Q: The target is a SnoaL-like domain-containing protein from the Colletotrichum orchidearum species complex.

Target sequence: MRSSAIITAALAALATAAPNKWIHVSDVEADDSAYDCLCEDEAWDIARRWLAIFDQEGLEGGKDELATIVAEDLASYDETFGEPTLTLDELWTAIQPLANPTTEDVSYDVNFLLHTCDQIAVNWRYTAVTTGYNSTAPKGTPVELTGTDILRIDLEDRLITNATSNGDWILQSRLLGNVALL

Starting minibinder sequence: RRPLSEADFDQLRKFFSAIFGNRMAGRFSVMFKKYADDPDALLSALLRIADKVDDPEVYFRMMQMIQKFFFKR

This is the structural model for those sequences.
Amino acid sequence: MRSSAIITAALAALATAAPNKWIHVSDVEADDSAYDCLCEDEAWDIARRWLAIFDQEGLEGGKDELATIVAEDLASYDETFGEPTLTLDELWTAIQPLANPTTEDVSYDVNFLLHTCDQIAVNWRYTAVTTGYNSTAPKGTPVELTGTDILRIDLEDRLITNATSNGDWILQSRLLGNVALL
Amino acid sequence: RRPLSEADFDQLRKFFSAIFGNRMAGRFSVMFKKYADDPDALLSALLRIADKVDDPEVYFRMMQMIQKFFFKR
Repeated sequence: MRSSAIITAALAALATAAPNKWIHVSDVEADDSAYDCLCEDEAWDIARRWLAIFDQEGLEGGKDELATIVAEDLASYDETFGEPTLTLDELWTAIQPLANPTTEDVSYDVNFLLHTCDQIAVNWRYTAVTTGYNSTAPKGTPVELTGTDILRIDLEDRLITNATSNGDWILQSRLLGNVALL
Repeated sequence: RRPLSEADFDQLRKFFSAIFGNRMAGRFSVMFKKYADDPDALLSALLRIADKVDDPEVYFRMMQMIQKFFFKR
């Protein structure tokens, strides 16, 4: 059987550059972590324990209790002023009480909370009363303001590794009477 | 500029507590410790903080504090 077929080279098809393709969240954000995302109950528990650090009574368990809430290398930022505490030890130093505070009966309450797999946005309400020390406001004057803290959670140990705080500290200054005695 | 004493740092913490409350005063007190031996760096940091304040009365109070601790004896 004689074959004299000429094999013609196929013409290369023109490659067209595809325009931008929409990427679905599930295609890009697949989490390869072996650890569970935050559920609502855990997010609320973490947020309440974080805020308890700053209320009047603080942490009954002291620094050991703080270590159950935040990572040793916690970075805690303030968006207004940007002066971070960069470790658990620095945060512990920052929260130590004053001998003559300008406010008392300090309480932080959650107004609302949003969360992702590993982040929490907690909107809080600060309430306190003035002590009359170093302030033009009479003792017992109510102080109230709101703010939001953004927390990042390590999903393996469930500790806060990053916190960014947004509070209305200028409103607090006005409520205290804008007086500082030096 | 001379370094600030421990009493000066205590007064600074009390100043910030009276203006911004205890939470912010605590944060700033950690900053003061970082600059304990460098009063020029501390002054620069305090000026940066003051520049972020958009309330004229709070700004004025901060400038009074800076003048007391760094420019008067």

A: All structures and outcomes here are computational predictions, not measurements.

Q: The first trial is V53A, in a binder loop where Val53 rests against the target's Phe81. Might this variant be expected to bind more poorly?

A: Yes, far poorer binding is expected, so the starting design remains the baseline. No reliable bound arrangement emerges. Alanine may be too small to supply the hydrophobic contact that valine makes.

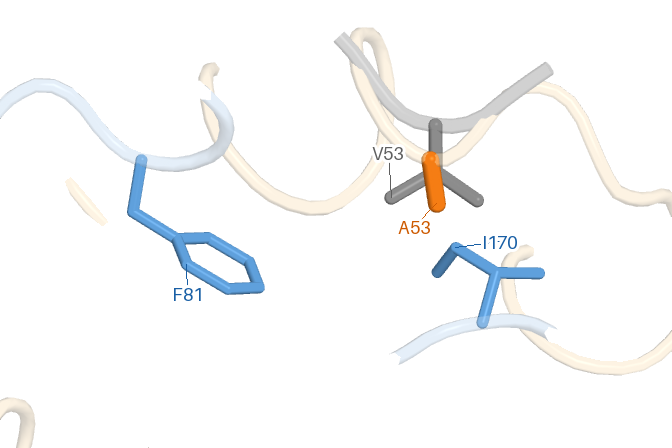
V53A near the target's Phe81 and Ile170, with the old side chain gray, the new one orange and target residues blue. The close-ups each come from a single predicted structure, whose polar contacts are dashed; the text counts only contacts that most of the models share.

Q: In R13N+N22V, the binder's Arg13, in helix 1, starts out touching the target's Leu98 and hydrogen-bonding to its Gln96 backbone. Binder Asn22, in helix 2, grazes target Leu98, Pro101 and Thr103. I need a binder at least as good as the baseline. Does this clear that bar?

A: No, it is predicted to fall far short, with no convincing placement on the target. Losing arginine's reach or asparagine's polar group could be responsible.

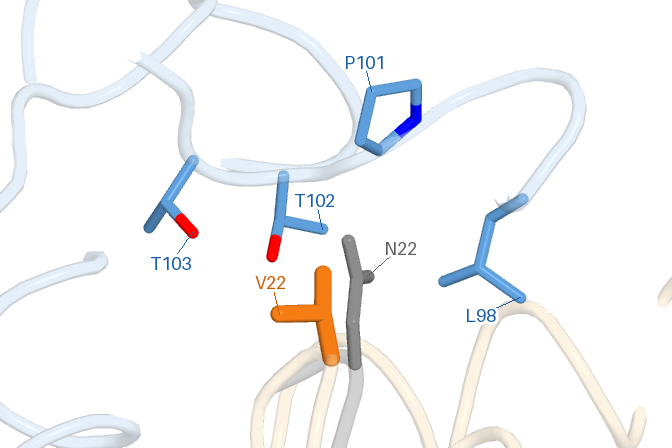
N22V beside the target's Leu98, Pro101, Thr102 and Thr103.

Q: The binder's Ile19, in helix 1, hydrogen-bonds through its backbone to target Ser173 and touches target Asn178. Binder Glu57, in helix 4, hydrogen-bonds to that same asparagine. If I19H+E57Y were the only difference, would binding remain the same?

A: No, predicted binding drops sharply. The complex is too uncertain to show new contacts, though two new rings near the target's Asn178 may be hard to accommodate.

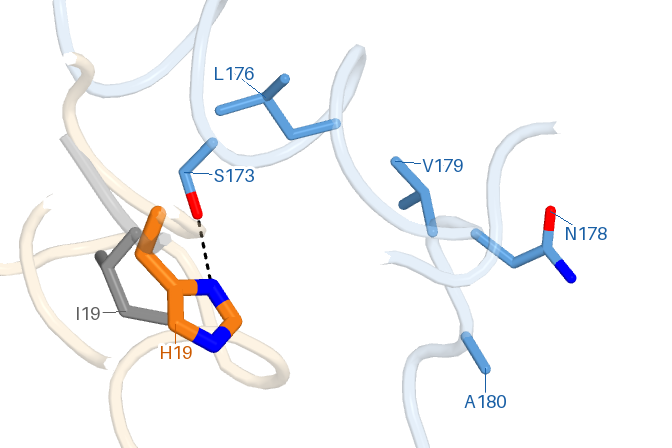
I19H with the target's Ser173, Asn178 and Val179.

Q: N22D+K52H changes the binder's lightly engaged Asn22 and its helix 3 Lys52, which touches target Phe81 and hydrogen-bonds to its backbone. Is predicted binding increased, decreased or unchanged?

A: Increased, and both mutations enter the baseline. Binder Asp22 nestles against target Leu98, Pro101 and Thr102, hydrogen-bonding to the Thr102 side chain and the Thr102 and Thr103 backbones. Binder His52 bonds to the target's Glu79 backbone. A carboxylate accepts hydrogen bonds well, which plausibly suits the threonine loop, but either mutation could supply the gain.

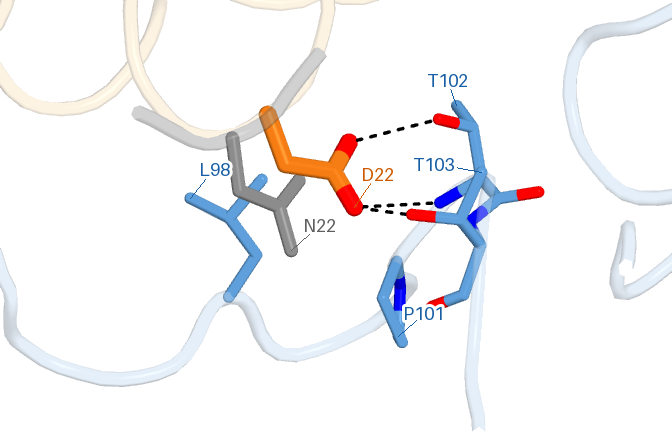
N22D beside the target's Leu98, Pro101, Thr102 and Thr103.

Q: The binder's Ser17, in helix 1, skims target Leu98, Thr102 and Asn134, while its helix 3 Ile49 leans on target Phe81. Might S17Q+I49V bind more poorly?

A: No, it is expected to bind better, and both are kept. Binder Gln17 reaches target Thr102 and Tyr133, hydrogen-bonding to Asn134 and the Asn100 backbone. Binder Val49 touches target Phe81 and Glu83. The longer glutamine may help by bridging two target loops, though its effect is not isolated.

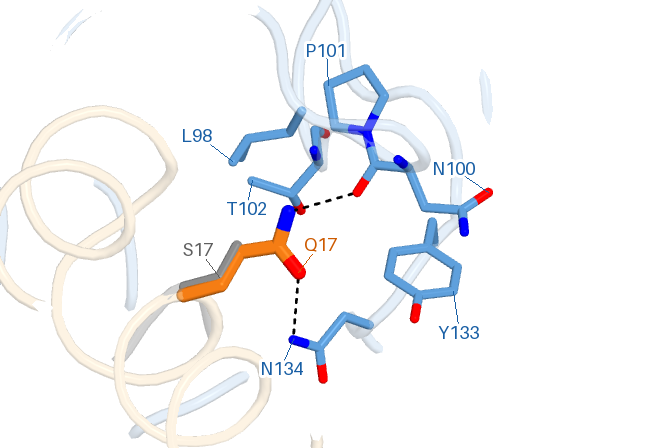
S17Q among the target's Asn100, Thr102, Tyr133 and Asn134.

Q: K14H+Q17W replaces that bridging glutamine and the binder's Lys14, a helical turn away, which touches target Tyr133 and Asn134. Is it at least as good as the baseline?

A: Yes, it roughly matches it in the predictions, but is not adopted. Binder His14 only brushes target Leu182, while binder Trp17 lies against target Asn134 and Asn178. New packing elsewhere, including binder Met24 on target Trp169, may offset the lost hydrogen bonds.

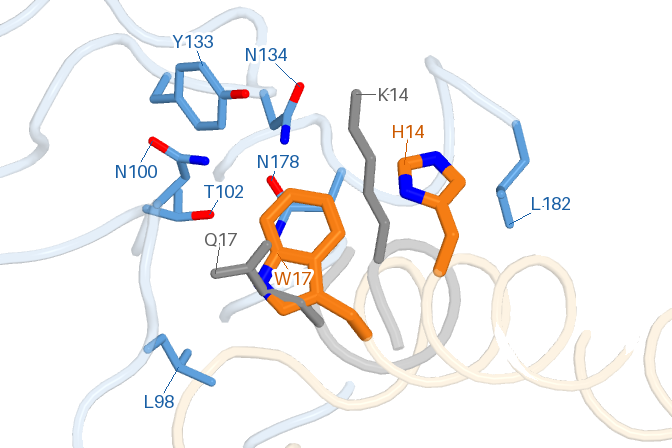
K14H+Q17W with the target's Tyr133, Asn134, Asn178 and Leu182.

Q: The binder's Val49 contacts target Phe81 and Glu83. With V49M alone, would binding stay the same?

A: No, it is predicted to decrease, so valine stays. Methionine keeps only the Phe81 contact, and binder His52 loses its bond to the target's Glu79 backbone. The longer side chain may nudge its neighbors out of position.

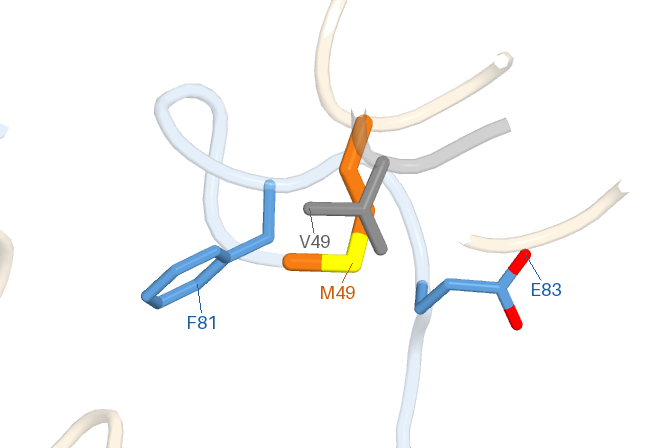
V49M beside the target's Phe81 and Glu83.

Q: The binder's Gly26, in helix 2, scarcely meets target Ala94, and its loop residue Asp55 forms a salt bridge with target Arg174. How would you classify the effect of G26I+D55R?

A: Predicted binding is greatly decreased. Binder Ile26 contacts target Ala94 and Leu98, while binder Arg55 touches target Ile170 and brings positive charge close to Arg174. Repulsion in place of a salt bridge is a likely cost, and bulk replacing glycine may also shift the helix.

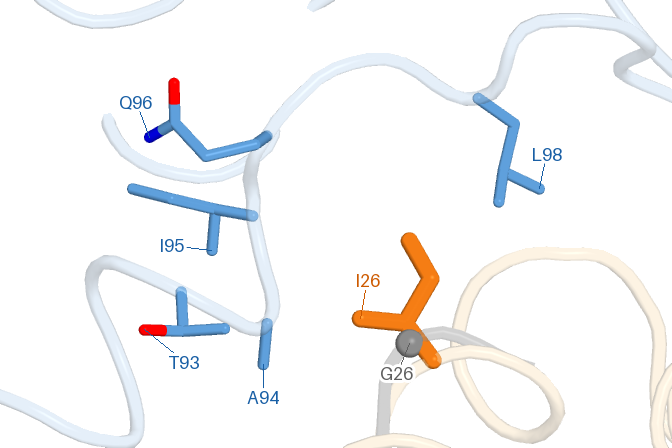
G26I near the target's Thr93, Ala94 and Leu98.

Q: K14E+E57Q alters binder Lys14, against target Tyr133 and Asn134, and binder Glu57, now against target Val179. Should I expect poorer binding?

A: No, modelled binding is similar, and the baseline stands. Binder Glu14 keeps the backbone bond to target Asn134 and hydrogen-bonds to Tyr133. Binder Gln57 bonds to target Arg174. Neither original charge appears essential.

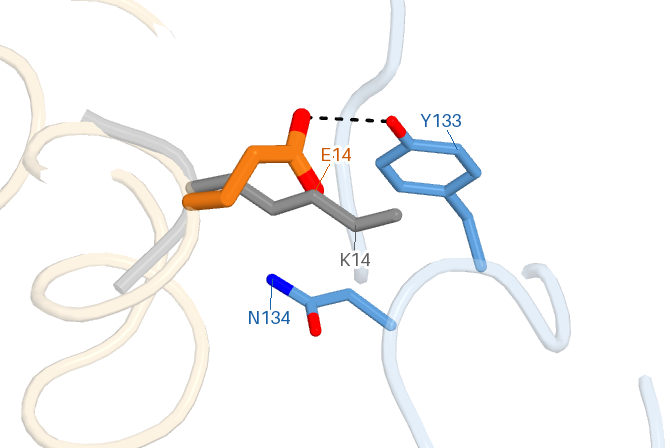
K14E beside the target's Tyr133 and Asn134.

Q: The binder's Met31, in helix 2, sits against target Phe81 and Glu83, while its Gln67, in helix 4, has no lasting target contact. Does M31L+Q67D measure up to the baseline?

A: Yes, it is predicted to surpass it, and both carry forward. Binder Leu31 keeps the same partners, Asp67 stays unengaged, and binder Ala25 gains contact with target Leu98. The contacts do not clearly explain the improvement.

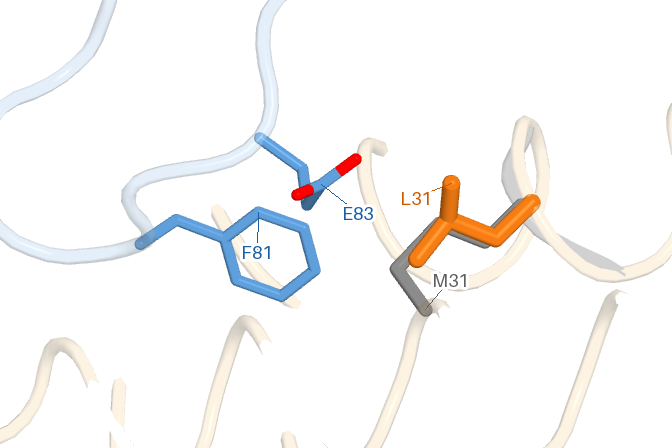
M31L beside the target's Phe81 and Glu83.

Q: Binder Phe20, in helix 1, presses against target Thr80 and Ile170. Binder Ala45, in helix 3, just reaches target Glu83. Would F20P+A45K leave binding the same?

A: No, computed binding falls steeply, and no dependable complex emerges. Proline removes the aromatic ring and a backbone hydrogen-bond donor, so it may distort the helix, though the lysine could also contribute.

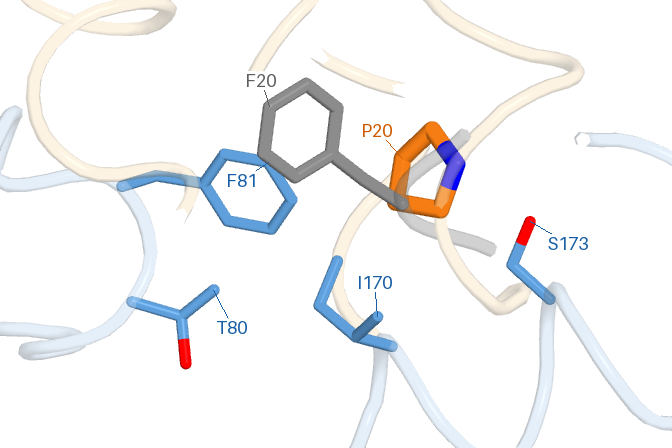
F20P near the target's Thr80, Phe81 and Ile170.

Q: Take K14E alone, where the binder's lysine touches target Tyr133 and bonds through its backbone to Asn134. Is predicted binding increased, decreased or unchanged?

A: Essentially unchanged, so lysine stays. Glutamate preserves those contacts and adds a hydrogen bond to target Tyr133, while binder Asp22 loses one to target Thr102. This position seems to accept either charge.

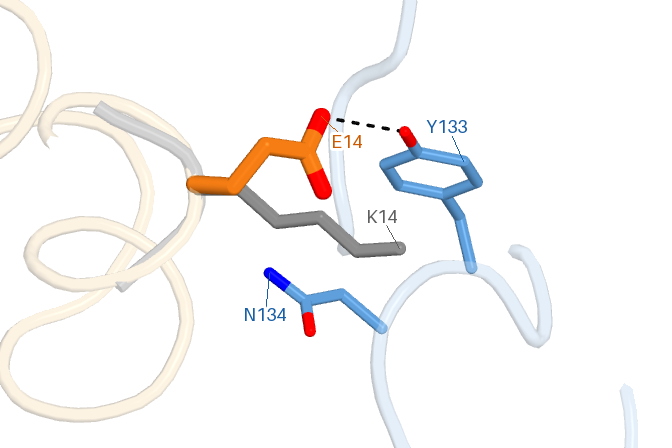
K14E with the target's Tyr133 and Asn134.

Q: F20M replaces the binder's ring against target Thr80 and Ile170. Might that weaken binding?

A: No, stronger binding is predicted, making this the baseline. Binder Met20 keeps both partners, and binder Phe28 gains contact with target Phe81. A flexible hydrophobic chain probably fits here better than a rigid ring, while still suiting a helix.

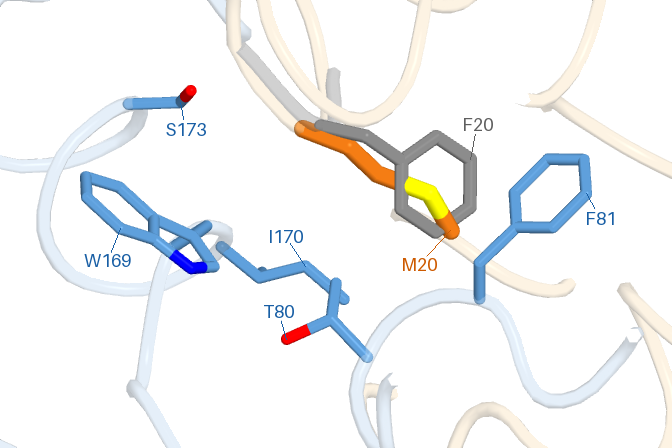
F20M among the target's Thr80, Phe81, Trp169 and Ile170.

Q: The binder's Arg48, in helix 3, forms a salt bridge with target Glu83. Does R48Y at least match the baseline?

A: No, its predicted binding falls short. Tyrosine lies against target Gly82 and Glu83 but cannot replace the charge pairing, which likely explains the loss.

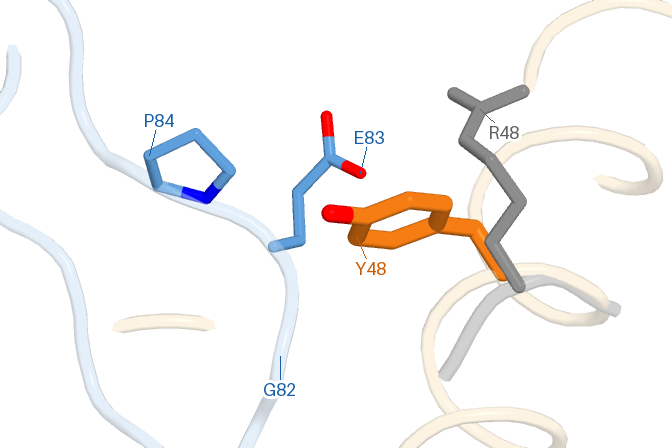
R48Y beside the target's Gly82, Glu83 and Pro84.

Q: Binder Arg13 now only grazes target Leu98, while binder Asp22 hydrogen-bonds to target Thr102 and Thr103. Would binding hold steady with R13W+D22E?

A: No, a large decrease is predicted, with no trustworthy bound structure. Glutamate's extra carbon may spoil the hydrogen-bond geometry. However, both unfavorable trials at binder position 22 also replace Arg13, so the cause remains open.

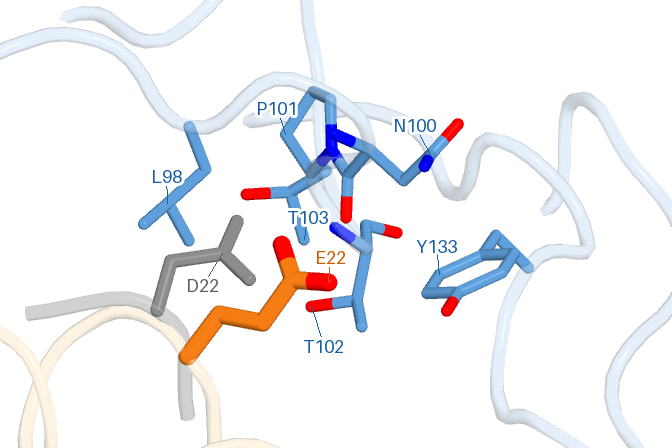
D22E, overlaid on the earlier design's pose, near the target's Pro101, Thr102 and Thr103.

Q: Binder Ala41, in helix 3, has no consistent target contact, and binder Glu57 now forms a salt bridge with target Arg174. How would you classify A41E+E57Q?

A: Predicted binding is about unchanged, and neither is kept. Neither new residue steadily engages the target, suggesting that this salt bridge is dispensable.

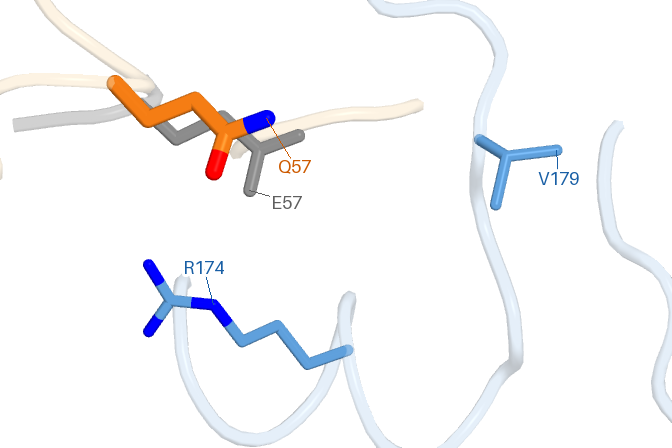
E57Q near the target's Arg174 and Val179.

Q: In helix 1, binder Phe16 touches target Phe81, and binder Gln17 links target Asn100 and Asn134. Might F16R+Q17H bind more poorly?

A: Yes, much poorer binding is expected. Binder Arg16 leaves target Phe81 and merely brushes Leu98. Binder His17 touches target Leu98 and keeps the Asn100 backbone bond, but loses Asn134. Since tryptophan at binder position 17 is tolerated in another pairing, losing the phenylalanine may matter more.

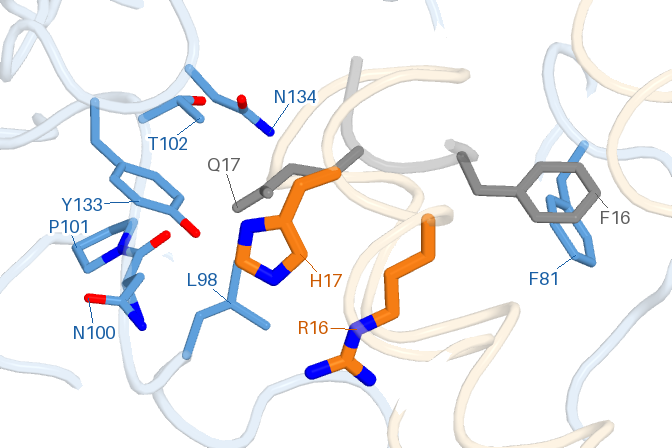
F16R+Q17H with the target's Phe81, Leu98, Asn100 and Asn134.

Q: Which design comes out best overall?

A: The one carrying S17Q+F20M+N22D+M31L+I49V+K52H+Q67D. It is predicted to bind far better than the start, with a confidently modelled interface.

Its sequence: RRPLSEADFDQLRKFFQAIMGDRMAGRFSVLFKKYADDPDALLSALLRVADHVDDPEVYFRMMQMIDKFFFKR

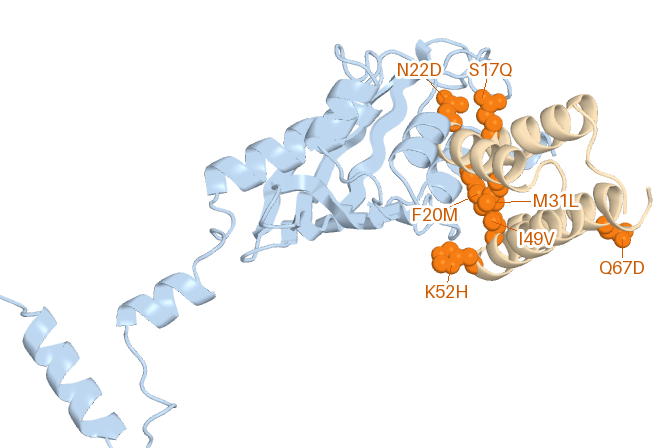
The final complex, with the target pale blue, the binder pale orange and side chains that differ from the start as orange spheres.

Q: What does this target want from a binder?

A: The predictions favor hydrophobic side chains around the target's Phe81, supplied by binder Phe16, Met24, Phe28, Leu31 and Val49. Nearby, binder Met20 and Val53 cover target Ile170. Fit matters: methionine beats phenylalanine at position 20 but trails valine at 49.

The favored design also grips target loops with polar groups: binder Asp22 at Thr102 and Thr103, binder Gln17 between Asn100 and Asn134, and binder His52 at Glu79. Each arrives in a paired trial, so its individual value is uncertain. Charges are complementary, with binder Arg48 facing target Glu83 and binder Asp55 facing target Arg174. Binder position 14 tolerates either charge, and 57 tolerates glutamine.

In the binder, the predictions argue against alanine at 53, methionine at 49 and tyrosine at 48. Paired trials add less certain warnings against arginine at 16 or 55, proline at 20, bulk at 26, and replacing Arg13, Ile19 or Asp22.